Student: Which surface does this minibinder cover? Its target is a fibronectin type-III domain-containing protein from Fischerella.

Target sequence: MSKKYLGTVLATLTTLGGLGTLTLLLTPISVVQAGFGNDNIGCAYDRPCIDNLYQDGNSLVIHWNGQENYDTYNVRWSRPGKDEVQIKRPGGGSGDFRVNNVYSGTTYTFKVQGCNTHFLGRSTCSPWEQQSITAN

Starting binder: GEWLNRLRANGQYYDFNMEDATLEELREQLEILRLELEIARRLMDRYREEARRQGKPEEAIELIERVEREGVEKYERDIRRLERRIERREAAEQ

Tutor: Mostly loops: the target's stretch from N116 to W128, with acidic patches around D46 and E68 to D71. The binder meets them with a loop spanning residues 14 to 19 and with helices 2 and 3. All structures and outcomes here are computed predictions, not laboratory measurements.

Student: What does the substitution R46Q do in the binder's helix 2?

Tutor: Predicted binding is essentially unchanged. Neither arginine nor glutamine keeps a hold on the target, which may be why the charge matters little. The starting binder remains the best design so far.

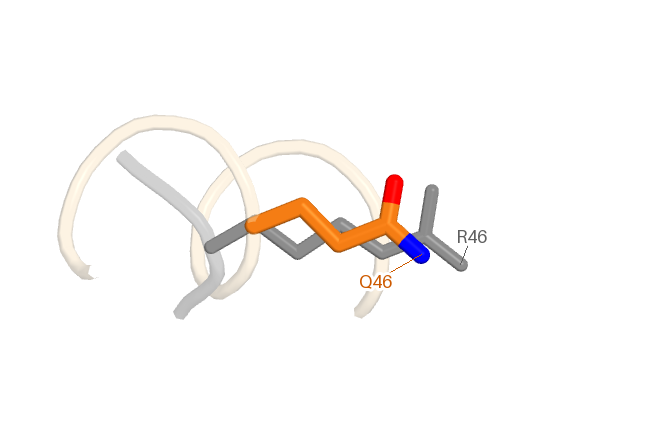
Binder substitution R46Q, old side chain gray and new orange, with no target residue (blue in close-ups) near enough to draw. In every panel, a dashed line is a polar contact in that particular model; the description keeps to bonds found in a majority of the models.

Student: And M44F, in the same helix?

Tutor: Predicted affinity is higher. Methionine only grazes the target's F119, whereas phenylalanine rests against it. A broad, rigid ring probably gives that aromatic side chain a better nonpolar partner. M44F is carried forward.

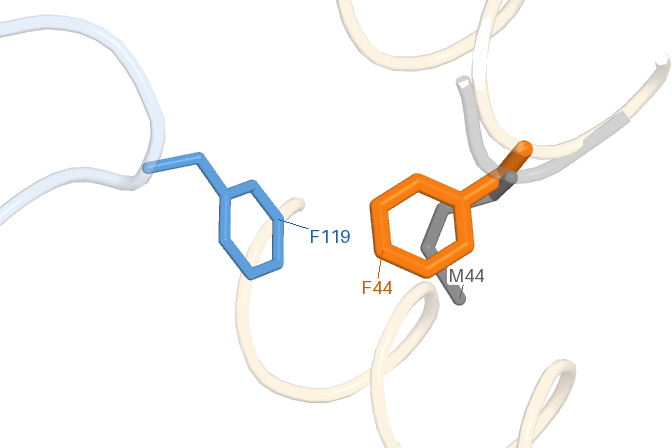
M44F with target residue F119.

Student: How does D78S in helix 3 fare?

Tutor: It is predicted to bind more weakly. Aspartate hydrogen-bonds to the target's N116 and H118; the shorter serine keeps the bond to H118 but not to N116. The binder also shifts, and its M18 loses a backbone bond to target C125. The carboxylate seems useful as a bridge, and D78 stays.

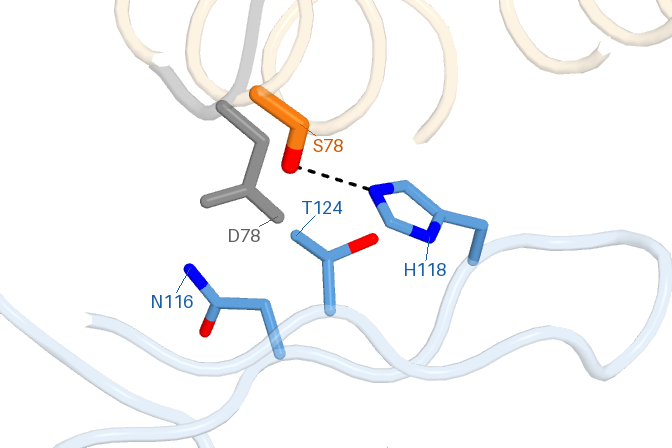
D78S with target residues N116, H118 and T124.

Student: What about K74T, a turn away?

Tutor: Predicted binding is reduced. Lysine forms a salt bridge with the target's D71 and a hydrogen bond to the backbone of T117. Threonine only lies against target N116, apparently lacking the reach and charge for those interactions. K74 is retained.

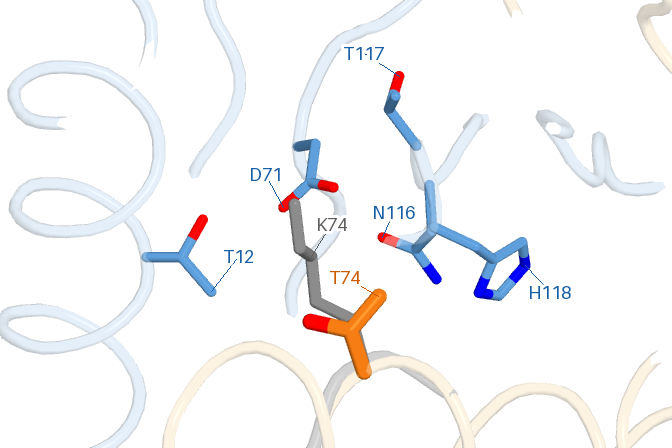
K74T with target D71, N116 and T117, the old binder overlaid on the new pose.

Student: Suppose a trial combines E36F and A40Q in helix 2 with R77L in helix 3.

Tutor: Predicted affinity is far lower, so none is kept. Each new side chain finds a partner on the target: F36 meets L120 and G121, Q40 meets F119 as alanine does, and L77 meets E68. But the binder moves, costing K74 its bond to target T117, Y75 its contact with target F119, and R81 its contact with target D46. Those losses may outweigh the new packing, though no single substitution can be blamed.

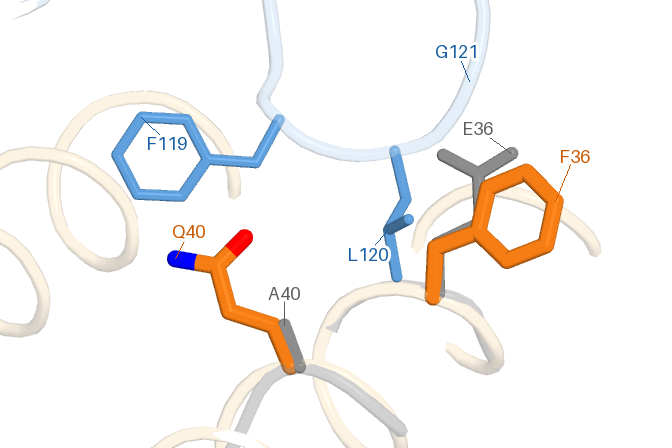
E36F and A40Q with target F119, L120 and G121, the old binder overlaid on the new pose.

Student: What happens with G71V and R88F, both in helix 3?

Tutor: This variant is predicted to bind more tightly. Valine settles against the target's F119, which glycine hardly reaches, although binder Y75 loses its packing there. At position 88, phenylalanine gives up both a salt bridge to target D46 and a likely repulsion from target R47. Added packing and a steadier helix are plausible reasons, but the substitutions aren't separated. Both enter the best design so far.

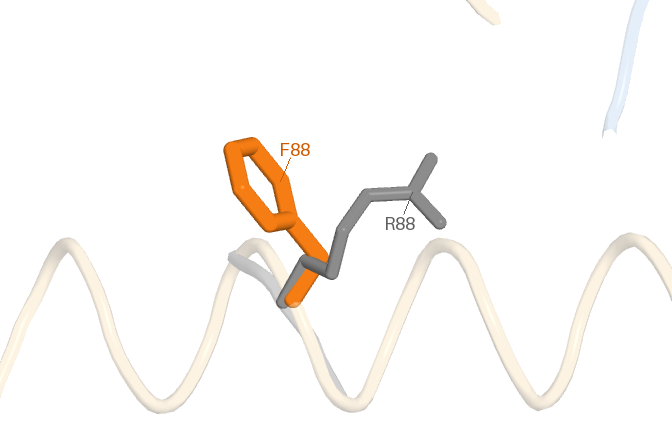
R88F, the old binder overlaid on the new pose, with no target residue close enough to draw.

Student: And R34F with Y47M, in helix 2?

Tutor: The pair is inferior by the score and is dropped. Position 34 has no lasting target contact either way, and methionine loses tyrosine's faint touch on target L10 and F119. Binder A40 and Y75 actually gain packing with F119, so the contacts don't explain the decline.

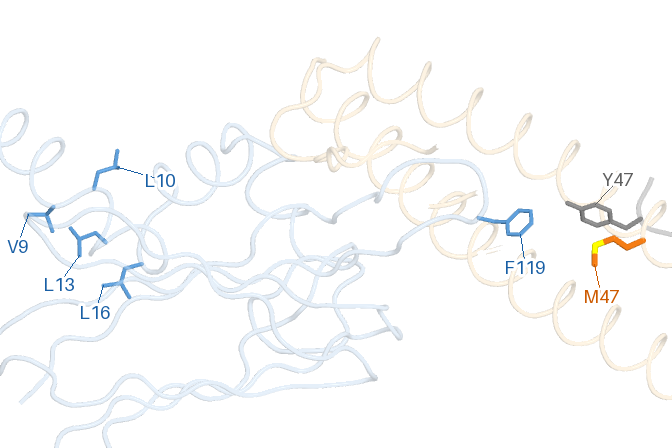
Y47M with target residues including L10 and F119.

Student: What does Y14P do in the binder's loop?

Tutor: It leaves predicted binding about the same. Tyrosine lies against target R122 and makes a backbone bond with S123, while proline merely brushes R122. Binder F16 picks up contact with R122 as I32 and E36 lose theirs, which may partly compensate. The best design so far keeps Y14.

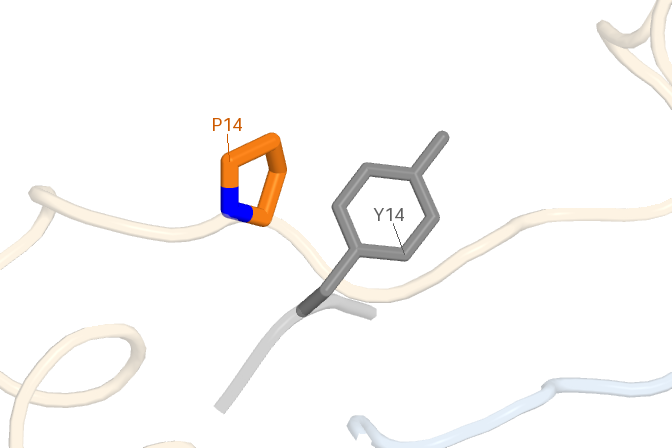
Y14P, the old binder overlaid on the new pose, with no target residue within drawing range.

Student: How about R81N in helix 3?

Tutor: Predicted affinity is lower. Arginine forms a salt bridge with the target's E68 and hydrogen-bonds to Y70 and the backbone of D46. Asparagine retains only packing against D46. Spanning these acidic loops seems to take a long, positive side chain, and R81 stays.

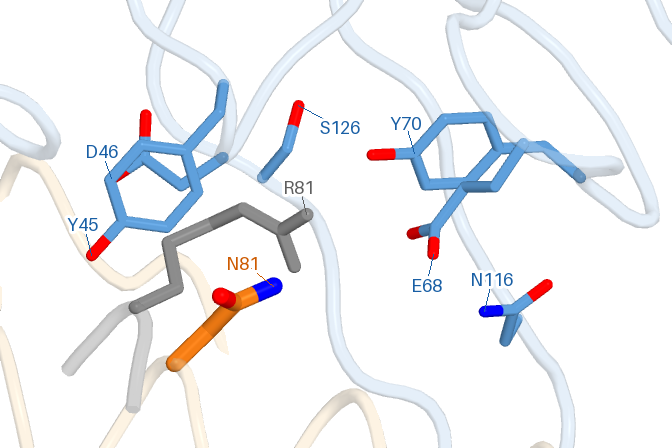
R81N with target D46, E68, Y70 and S126.

Student: What comes of E19M in the loop, plus V67F and Y75T in helix 3?

Tutor: Predicted binding is greatly reduced, and all are discarded. Methionine keeps glutamate's contact with target P127 but loses W128. Threonine lacks tyrosine's packing against target H118 and its hydrogen bond to the L120 backbone. Position 67 goes from a marginal contact to no stable one. The losses at 19 and 75 are both plausible causes, but their shares are unknown.

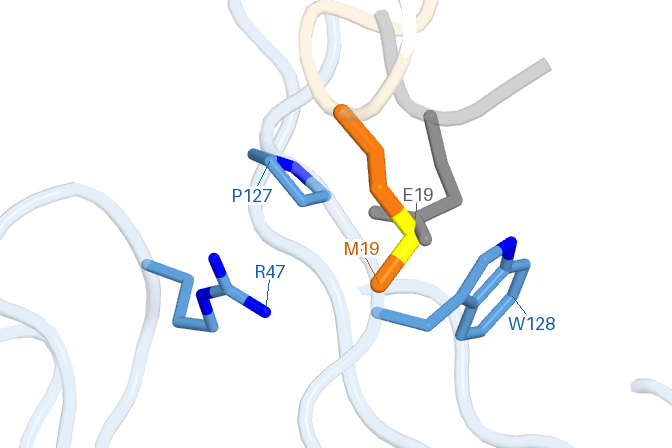
E19M with target residues R47, P127 and W128.

Student: And the loop substitutions Y14P and D15P, together with F88R in helix 3?

Tutor: That combination is superior by the score. P14 makes a backbone hydrogen bond to target R122, and P15 nestles against target S123 in place of aspartate's hydrogen bond. R88 regains its salt bridge to target D46, again near the like-charged R47. Prolines may stiffen the loop usefully, but Y14P alone is neutral, so the gain appears to need at least one of the other substitutions. All are carried forward.

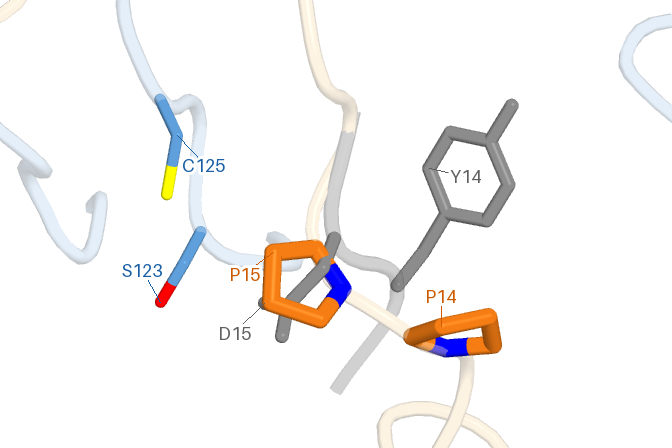
D15P and Y14P with target S123 and C125, the old binder overlaid on the new pose.

Student: What about A40F in helix 2 alongside D78S in helix 3?

Tutor: Predicted affinity is much lower, and neither is adopted. The binder can't be placed reliably, so there are no new contacts to interpret. D78S is already unfavorable alone in an earlier design. Phenylalanine might also crowd target F119 and L120, which alanine just skims, but that is conjecture.

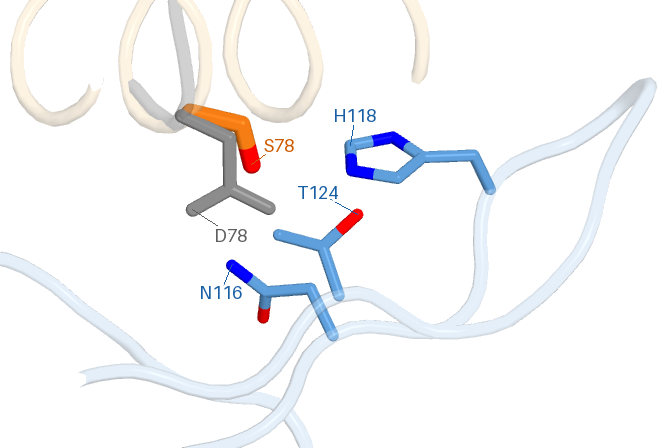
D78S with target N116, H118 and T124, the variant overlaid on the earlier design's pose.

Student: How does N17Y in the loop compare?

Tutor: Predicted binding is improved. Asparagine only brushes target Q113, C125 and S126, whereas tyrosine sits against C125. Binder P15 and M18 also gain packing there, although P14 loses its bond to target R122. The larger ring seems to help seat the loop, and Y17 joins the best design so far.

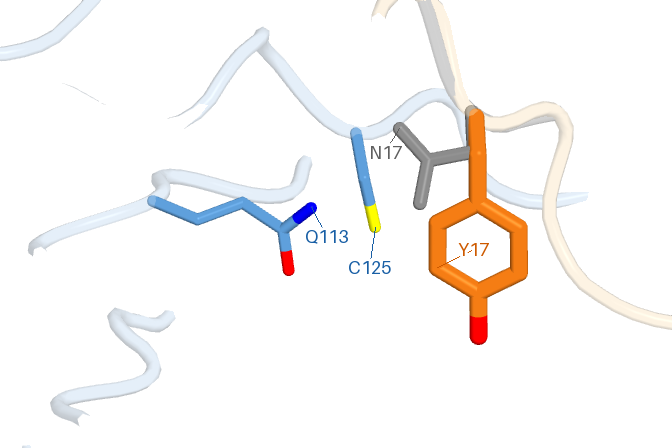
N17Y with target Q113 and C125, the old binder overlaid on the new pose.

Student: And F16V next door, with R69L in helix 3?

Tutor: The variant is predicted to bind more weakly and is set aside. F16 lies against target R122 and T124 while its backbone pairs with S123 and C125; valine holds none of these contacts. Position 69 has no stable contact in either form. That points to F16V without isolating it: the ring may hold the backbone in place for bonding.

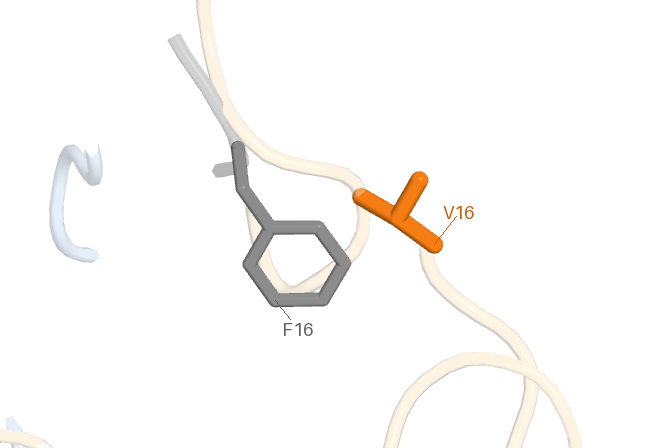
F16V, the old binder overlaid on the new pose, with no target residue near enough to show.

Student: What do N10A in helix 1 and Y17D in the loop give?

Tutor: A design far inferior by the score, so N10 and Y17 remain. Position 10 scarcely reaches target R122 either way. Aspartate hydrogen-bonds to target Q113 and W128, but tyrosine's packing against C125 disappears, and binder M18 loses packing with target T124 and C125. New polar bonds may not repay the lost packing and the cost of stripping water from a charge, though N10A could contribute.

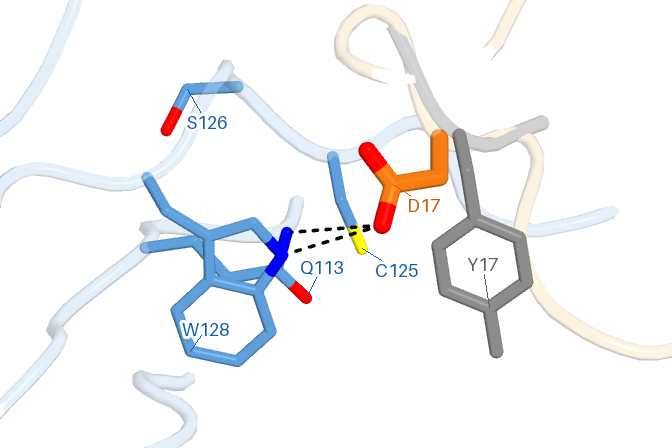
Y17D with target Q113, C125, S126 and W128.

Student: What about K56L, in the loop between helices 2 and 3?

Tutor: Predicted affinity is about level. Neither side chain engages the target steadily. Binder P14 and R77 gain hydrogen bonds to target R122 and N69, respectively, without evident benefit. K56 stays.

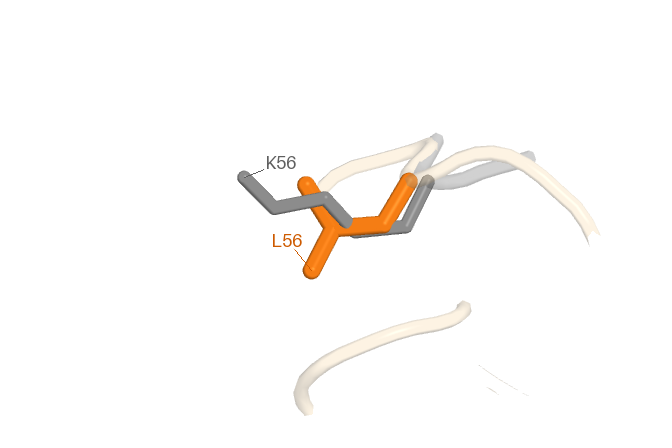
K56L, the old binder overlaid on the new pose, with no target residue close enough to appear.

Student: And E36F in helix 2 with E62I in helix 3?

Tutor: This pair is predicted to bind far more weakly and is not kept. Beforehand, E36 rests against target L120 and E62 has no regular partner; afterward, no trustworthy bound arrangement emerges. Both trials containing E36F fall sharply, suggesting that a bulky ring fits poorly there, but neither tests it alone.

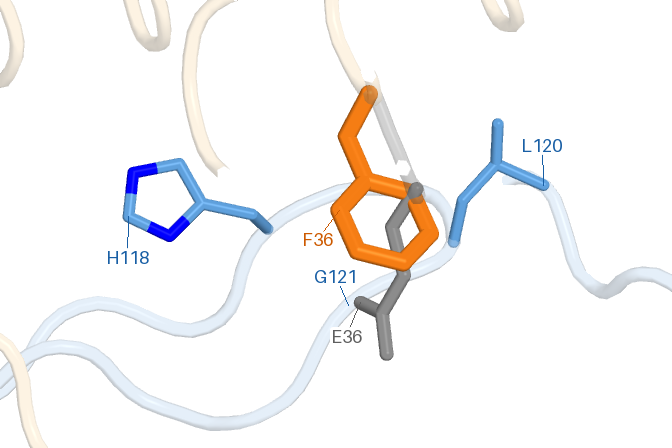
E36F with target residues H118, L120 and G121.

Student: Which design is best overall?

Tutor: The one carrying Y14P, D15P, N17Y, M44F and G71V, with position 88 back to arginine. Its predicted affinity is far higher than the starting binder's, and its interface is modelled with confidence.

Its sequence is: GEWLNRLRANGQYPPFYMEDATLEELREQLEILRLELEIARRLFDRYREEARRQGKPEEAIELIERVEREVVEKYERDIRRLERRIERREAAEQ

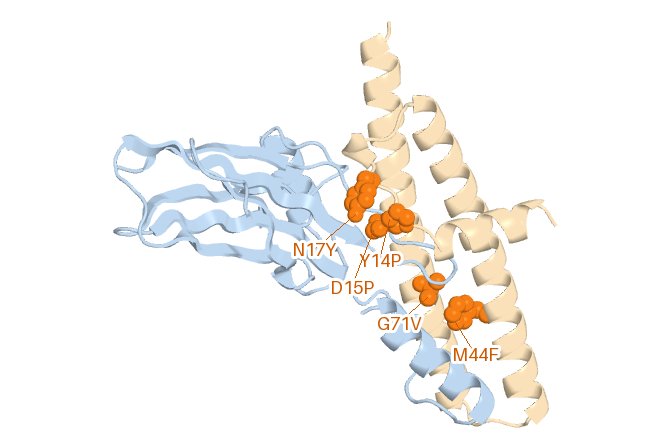
The final complex, target pale blue and binder pale orange, with side chains that differ from the start as orange spheres.

Student: So what does this target want from a binder?

Tutor: The predictions favor a binder loop whose backbone pairs with target S123 and C125, with tyrosine at 17 and probably an aromatic ring at 16. Prolines at 14 and 15 are compatible with that fit. Around target F119 they favor nonpolar packing, from phenylalanine at binder position 44 and possibly valine at 71.

Along helix 3, they favor specific polar partners: long, positive K74 and R81 facing the target's acidic patches, and D78 bridging target N116 and H118. Shortening any of these to the neutral residue tried lowers predicted affinity.

On the less certain evidence of combined substitutions, they also favor keeping binder E19 and Y75, and avoiding aspartate at 17, phenylalanine at 36 and larger side chains at 40.